Fitting a minibinder to a stress-response A/B barrel protein

How do you cover a patch of methionines and aromatic rings when its borders are polar and charged? Oily side chains gain from being hidden from water, while polar groups need either water or a well-placed partner. That is the problem posed by this site on a stress-response A/B barrel domain-containing protein from the fungal group Pleosporomycetidae. The sequence used may be a single domain of it.

Target sequence: MASPVVRLTLFKIPDPQDIDYLVAKFSTIQTDAVKVPAKPYIFAASTSKLHEEPRNQGYTVVARIIFHSMADMEYYDKECPAHAAIKEAGKGKATEPPLIVSMDANPAEAKRMMAMLKETYGDDGEGGKV

Starting design: PLTEAELKRDIIEVFRLLFRGFDPIASDPEAAKLASHAEGFLGILAQMKAKGEPFDDDYVDTAEILYRVYVRLSGRVDPEMERILRRLRAR

Here is the predicted structure of the unmutated complex.
């Protein structure tokens, strides 16, 4: 069983319109990122504008993506056309290369996904199915 | 009654069966996302088991939600998943 990996990519994008643009481009990455023939491979993704904070060191956007394995993260870096399209969309907008860090996923990530599934599907509530 | 080891095995096994249920119908985008979620849950549960961390009722609740969606999307029931889920609820 492969070990899930969390990746954070932080961007130094100063222009608010470019920030909104990149966040929008990332908003569909979980469905757009596929392996051949067309199999989605990202466990979870969210991208956010960062709050203003003097200690942010100029970072303004964070993309958070959870992969099922290190191998899937390597595919995202090197082969994924959806990621390549996002890199092209962001070209020239950041003042320097992004900061990229990764770590093992932990139980809190599972809890977040369980809460989202319960909200989406719930028992017989407005968000659930019968 | 289930021991802690049997409880963890049953929870992991039902998520494994859910992955195997959604994966063949992943031409449906909803099923594809849920297969991916089940696979992710399996990876995290395996790490928790190896570290001796407890599994709580949220994992059982989630498996029940996913099973209900599996029945809707596939049009099929799975007696093995139902038996495991019944055993988990009775603990």
């Amino acid at each position: 069983m492969a070990s899930p990996v969390v990746r954070l990519t932080l961007f130094k994008i100063p222009d608010p319109q470019d920030i909104d643009y990149l966040v929008a481009k990332f908003s569909t990455i979980q469905t757009d990122a596929v392996k051949v023939p067309a199999k989605p491979y990202i466990f979870a993704a969210s991208t956010s504008k960062l709050h203003e904070e003097p200690r942010n060191q100029g970072y303004t956007v964070v993309a958070r993506i959870i992969f099922h394995s290190m191998a899937d993260m390597e595919y995202y870096d090197k082969e994924c056309p959806a990621h390549a399209a996002i890199k092209e969309a962001g070209k020239g907008k950041a003042t320097e290369p992004p900061l990229i860090v990764s770590m093992d996923a932990n139980p809190a990530e599972a809890k977040r996904m369980m809460a989202m599934l319960k909200e989406t599907y719930g028992d017989d509530g407005e968000g659930g199915k019968v | 009654p289930l021991t802690e080891a049997e409880l963890k095995r049953d929870i992991i096994e039902v998520f494994r069966l859910l992955f195997r249920g959604f994966d063949p119908i992943a031409s449906d985008p909803e099923a594809a996302k849920l297969a991916s979620h089940a696979e992710g849950f399996l990876g995290i549960l395996a790490q928790m088991k190896a570290k001796g961390e407890p599994f709580d009722d949220d994992y059982v609740d989630t498996a029940e939600i996913l099973y209900r969606v599996y029945v809707r999307l596939s049009g099929r029931v799975d007696p093995e998943m139902e038996r495991i889920l019944r055993r988990l609820r009775a603990r």

The binder has 91 residues and meets the target mainly through its second and third helices. Across from them lie a target helix carrying A110, M113, M114, L117 and Y121, a strand carrying F43, and loops that supply K39, P40 and H68. Nothing here is measured at the bench: structures and outcomes alike are computer predictions. Each variant is built on the working design, the best one so far, and compared with it.

1. The first variant changes M to F at position 48, in the binder's second helix. Its predicted grip on the target is about the same as before. The methionine rests on the target's P107, and the ring reaches both P107 and A110. However, the binder's F41 and Y59 lose touch with A110, so the ring may be trading one patch of packing for another. The working design keeps M48.

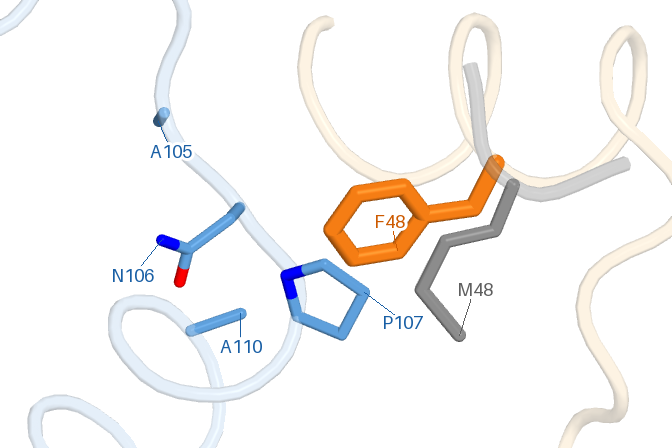
M to F at position 48 beside the target's P107 and A110, with the old side chain in gray, the new one in orange and target residues in blue. In every panel, a dashed line is a polar contact in that particular model; only those that persist from model to model count as bonds in the text.

2. This variant changes H to I at position 37, also in the second helix. Of the two designs, the variant is predicted to be the better binder by a wide margin. Histidine lies against the target's F43, M113 and L117 and hydrogen bonds to the backbone of F43. Isoleucine gives up that bond and keeps the same neighbors. Those side chains are all nonpolar, so a plain hydrocarbon probably suits them better than a polar ring that must shed water to fit. I37 joins the working design.

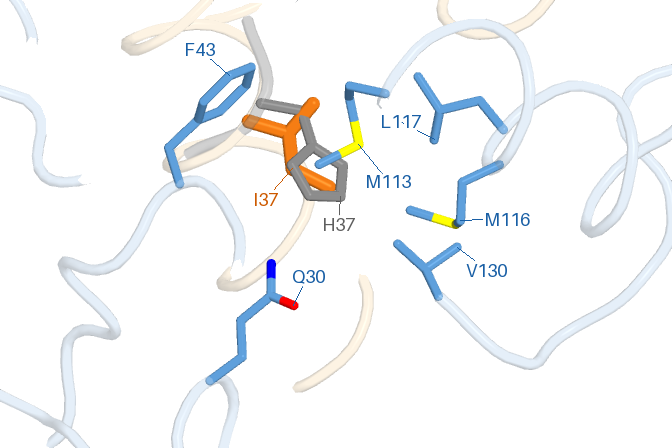
H to I at position 37, with the target's F43, M113 and L117.

3. Next is A to Y at position 32, in the second helix. Compared with the working design, this variant shows a large loss of predicted affinity. Alanine sits against the target's P40. Tyrosine packs against both K39 and P40 and hydrogen bonds to their backbone. The added contacts don't explain the loss, though a large ring may be awkward to house so close to this loop. A32 stays.

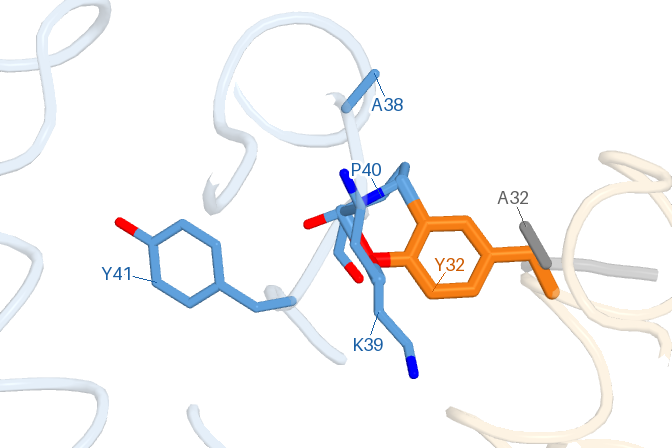
A to Y at position 32, with the target's K39 and P40.

4. Changing D to E at position 23, in the first helix, leaves the modelled grip essentially unchanged. Both acids form a salt bridge with the target's K39. Lysine is long and flexible, which may let it meet the charge at either reach. The working design keeps D23.

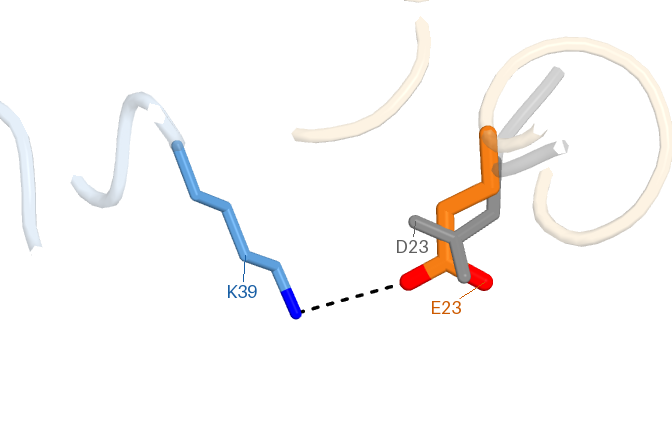
D to E at position 23, with the target's K39.

5. This variant changes I to H at position 44, in the second helix. Between it and the working design, the prediction favors the working design. Histidine touches the same target residues as isoleucine: P4, F43 and A110. It likely pays for placing polar nitrogens among nonpolar neighbors with no hydrogen bond in return. Elsewhere, the binder's S36 loses a hydrogen bond to the target's H68. The change is dropped.

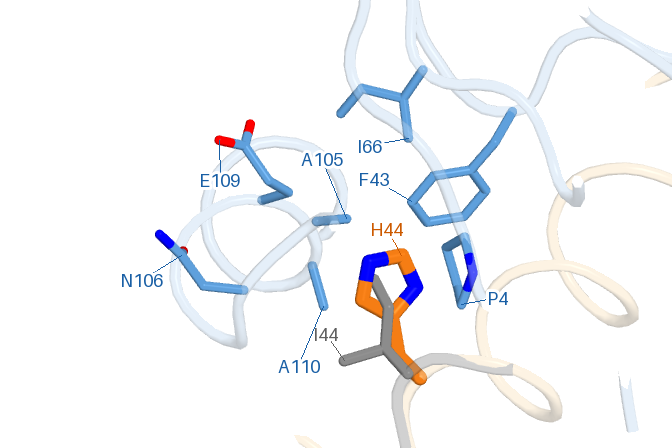
I to H at position 44, with the target's P4, F43 and A110.

6. With E to W at position 30, in the second helix, the binder loses predicted affinity relative to the working design. Glutamate packs against the target's Y121 and hydrogen bonds to it. Tryptophan does both and also reaches the target's V130, but the binder's L34 comes away from Y121. The bulky ring may be displacing a useful neighbor. The binder keeps E30.

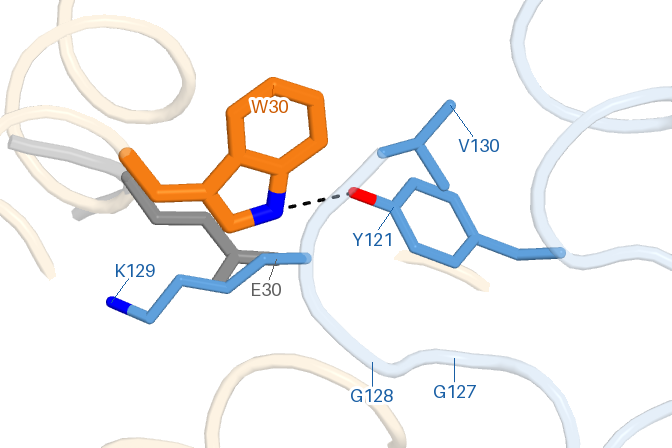
E to W at position 30, with the target's Y121 and V130.

7. Changing K to L at position 33, in the second helix, gives a tighter predicted grip. Lysine only grazes the target's Q30 and P40, whereas leucine settles against Q30. The binder's S36 also gains packing with the target's P40, and its F41 with the target's F43, although its R68 loses a backbone hydrogen bond to the target's D123. A less mobile, helix-friendly side chain plausibly seats this stretch better. L33 is carried forward.

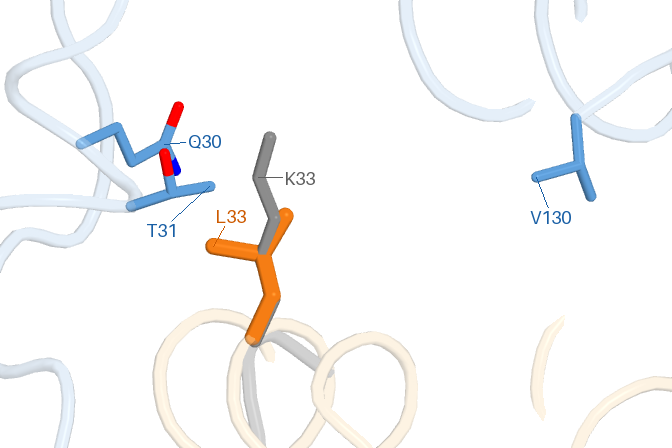
K to L at position 33, with the target's Q30 and T31.

8. This variant changes V to T at position 69, in the third helix. Neither it nor the working design comes out as the better binder in the prediction. Threonine has nearly the shape of valine, with a hydroxyl in place of a methyl, and both lean on the target's Y121. This contact seems to tolerate some polarity. V69 stays.

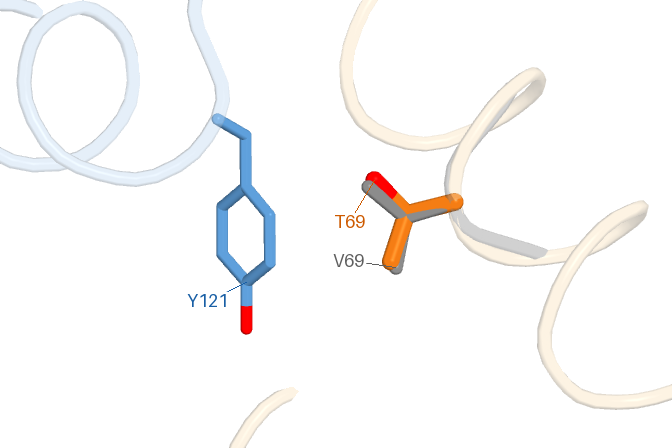
V to T at position 69, with the target's Y121.

9. The binder carrying A to S at position 32 shows lower computed affinity than the working design. Both residues touch the target's P40, so the contacts offer little explanation. Serine adds a hydroxyl that finds no hydrogen bond on the target, and it favors a helix less than alanine does. Either could contribute, and A32 is kept.

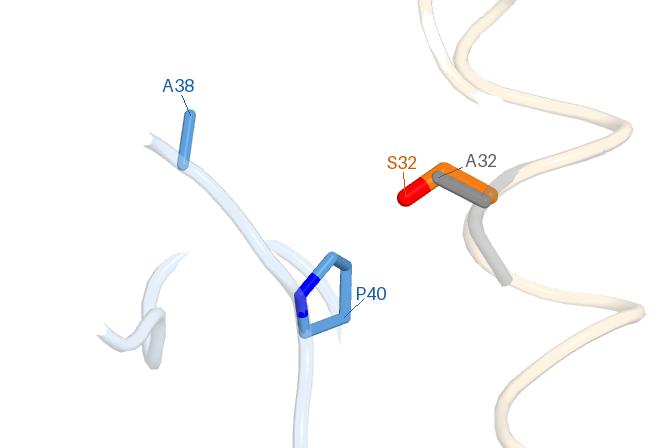
A to S at position 32, with the target's A38 and P40.

10. With R to Q at position 68, in the third helix, the expected grip is no tighter or looser to speak of. Arginine only brushes the target's D123 and G125, and glutamine makes no lasting contact. There is apparently little to lose here. The binder's R68 remains.

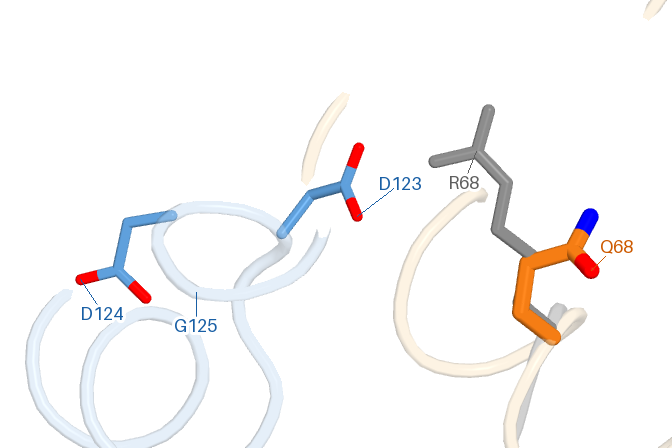
R to Q at position 68, with the target's D123, D124 and G125.

11. This variant combines A to N at position 32 with E to N at position 53, in a binder loop. The working design is by far the better predicted binder of the two. N32 still touches the target's P40, while N53 gives up the glutamate's faint contact with P107. The two effects cannot be separated, but the result fits the tyrosine and serine variants in suggesting that position 32 prefers something small and nonpolar. Neither change is kept.

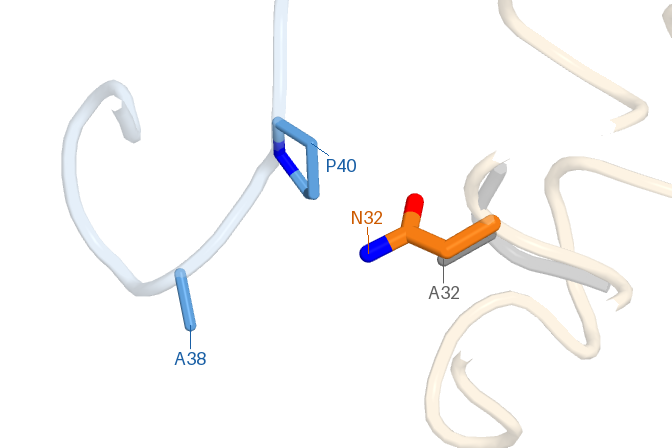
A to N at position 32, with the target's A38 and P40.

12. Changing G to Y at position 40, in the second helix, brings a steep drop in predicted affinity. Glycine lies just within reach of the target's P4, F43 and H68. Tyrosine packs against P4, F43 and A110, but the binder's A32 and S36 lose the target's P40, and its L33 loses the target's Q30. The ring probably acts as a wedge where glycine lets the helix lie close. G40 stays.

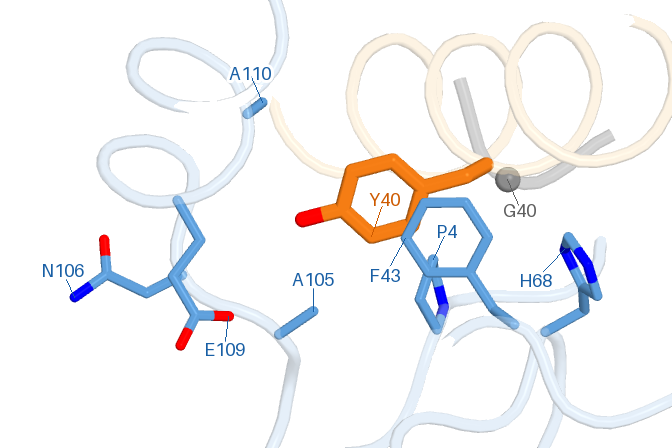
G to Y at position 40, with the target's P4, F43, H68 and A110.

13. This variant changes I to H at position 37, restoring the starting residue. Its modelled grip is far looser. Isoleucine now packs against the target's M113 and L117. Histidine touches F43 and M113 and hydrogen bonds to the target's Q30, but misses L117. Histidine has offered a hydrogen bond in both settings and trailed isoleucine in both, which suggests that nonpolar fit matters more here. I37 is retained.

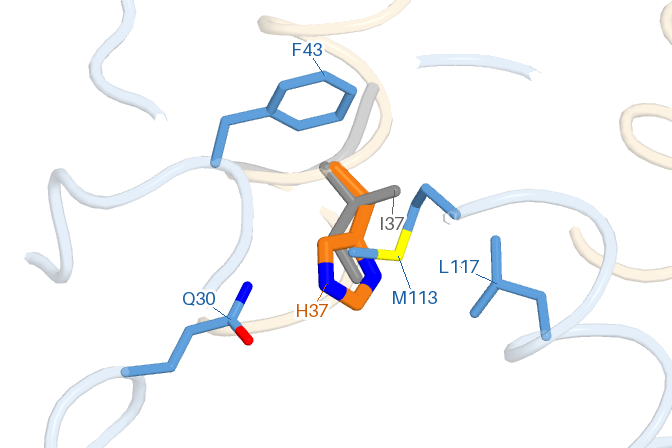
I to H at position 37, with the target's Q30, F43, M113 and L117.

14. Here P to G at position 24, in the first helix, comes with I to F at position 44. Of the two designs, the variant is expected to bind better. Neither residue at 24 holds a contact with the target. F44 keeps the isoleucine's contacts with the target's P4, F43 and A110 and spreads onto A105, N106, P107 and E109, while the binder's Y59 loses A110. A broad nonpolar ring could suit this spot in a way that polar histidine does not, but the glycine may also matter, and neither change is tested alone. Both enter the working design.

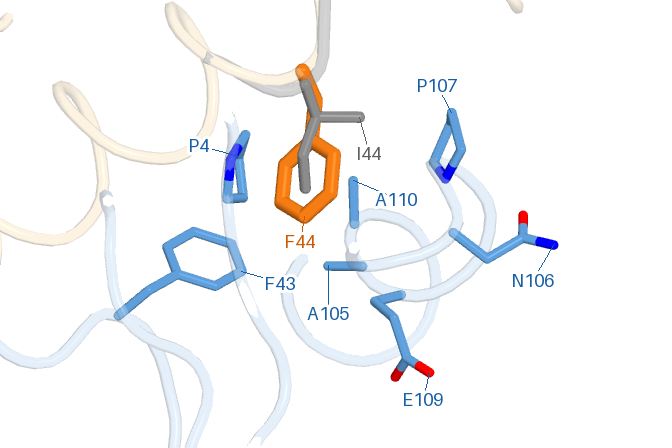
I to F at position 44, with the target's P4, F43, A105, N106, P107, E109 and A110.

15. This variant pairs L to F at position 34 with S to Y at position 36, both in the second helix. Against the working design, it shows a large loss of computed affinity. F34 rests on the target's Y121, as leucine does. Serine hydrogen bonds to the target's H68 and the backbone of I42, whereas tyrosine bonds to H68, D72 and the backbone of Y41 and packs more widely. Meanwhile the binder's D23 loses its salt bridge to the target's K39, and its E30 loses Y121. The added bulk may shift the binder off these anchors, though neither change can be singled out. Both are dropped.

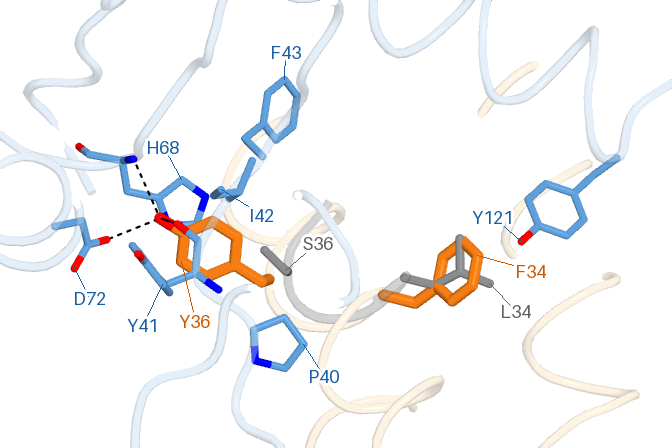
L to F at position 34 and S to Y at position 36, with the target's Y41, I42, H68, D72 and Y121.

16. This variant changes R to T at position 68 and V to R at position 69, in the third helix. Its predicted grip is about the same as before. T68 touches the target's D124, as the arginine now does. R69 keeps the contact with the target's Y121 and forms a salt bridge with D124, and so does the binder's R72 with that same aspartate. Such bridges may be worth little on a loop where water competes for the charges. The working design is unchanged.

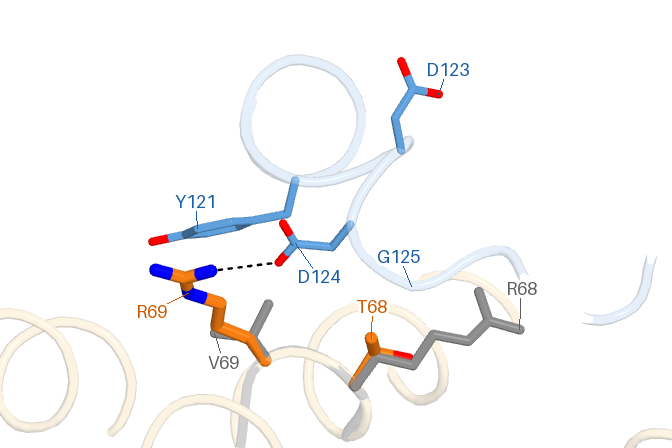
R to T at position 68 and V to R at position 69, with the target's Y121 and D124.

The best design overall is variant 14, which carries H to I at position 37, K to L at position 33, P to G at position 24 and I to F at position 44. It is predicted to bind far better than the starting design, and its interface is modelled with confidence.

Final design: PLTEAELKRDIIEVFRLLFRGFDGIASDPEAALLASIAEGFLGFLAQMKAKGEPFDDDYVDTAEILYRVYVRLSGRVDPEMERILRRLRAR

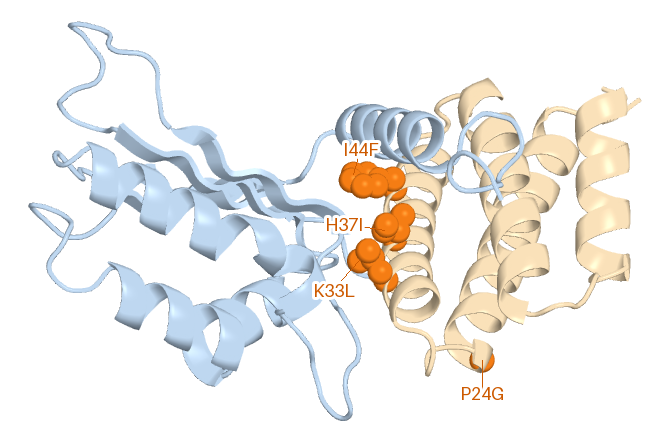
The final complex, with the target in pale blue, the binder in pale orange and the side chains that differ from the start as orange spheres.

So what does this target want? The predictions favor a nonpolar face on the binder's second helix. Position 37 does far better with isoleucine than histidine against the target's M113 and L117. Position 44 suits a nonpolar side chain over the target's P4, F43 and A110, with phenylalanine in the best design, and position 33 prefers leucine to lysine. The binder's F41, never varied, lies between these spots, while its Y59, T62, I65 and L66 cover the target's M114, L117, K118 and Y121.

Around that core, the modelled interface keeps its polar anchors: the binder's S36 with the target's H68 and I42 backbone, E30 with the target's Y121, an acid at 23 with the target's K39, and D56 and D58 with the target's K111. Binder positions 48, 68 and 69 tolerate the changes tried without a clear gain. The predictions favor keeping alanine at 32 and glycine at 40, and avoiding histidine at 37 and 44, tryptophan at 30, and aromatic rings at 34 and 36 together. An extra hydrogen bond or salt bridge is not enough by itself to raise predicted affinity, and a bigger side chain can cost its neighbors their contacts.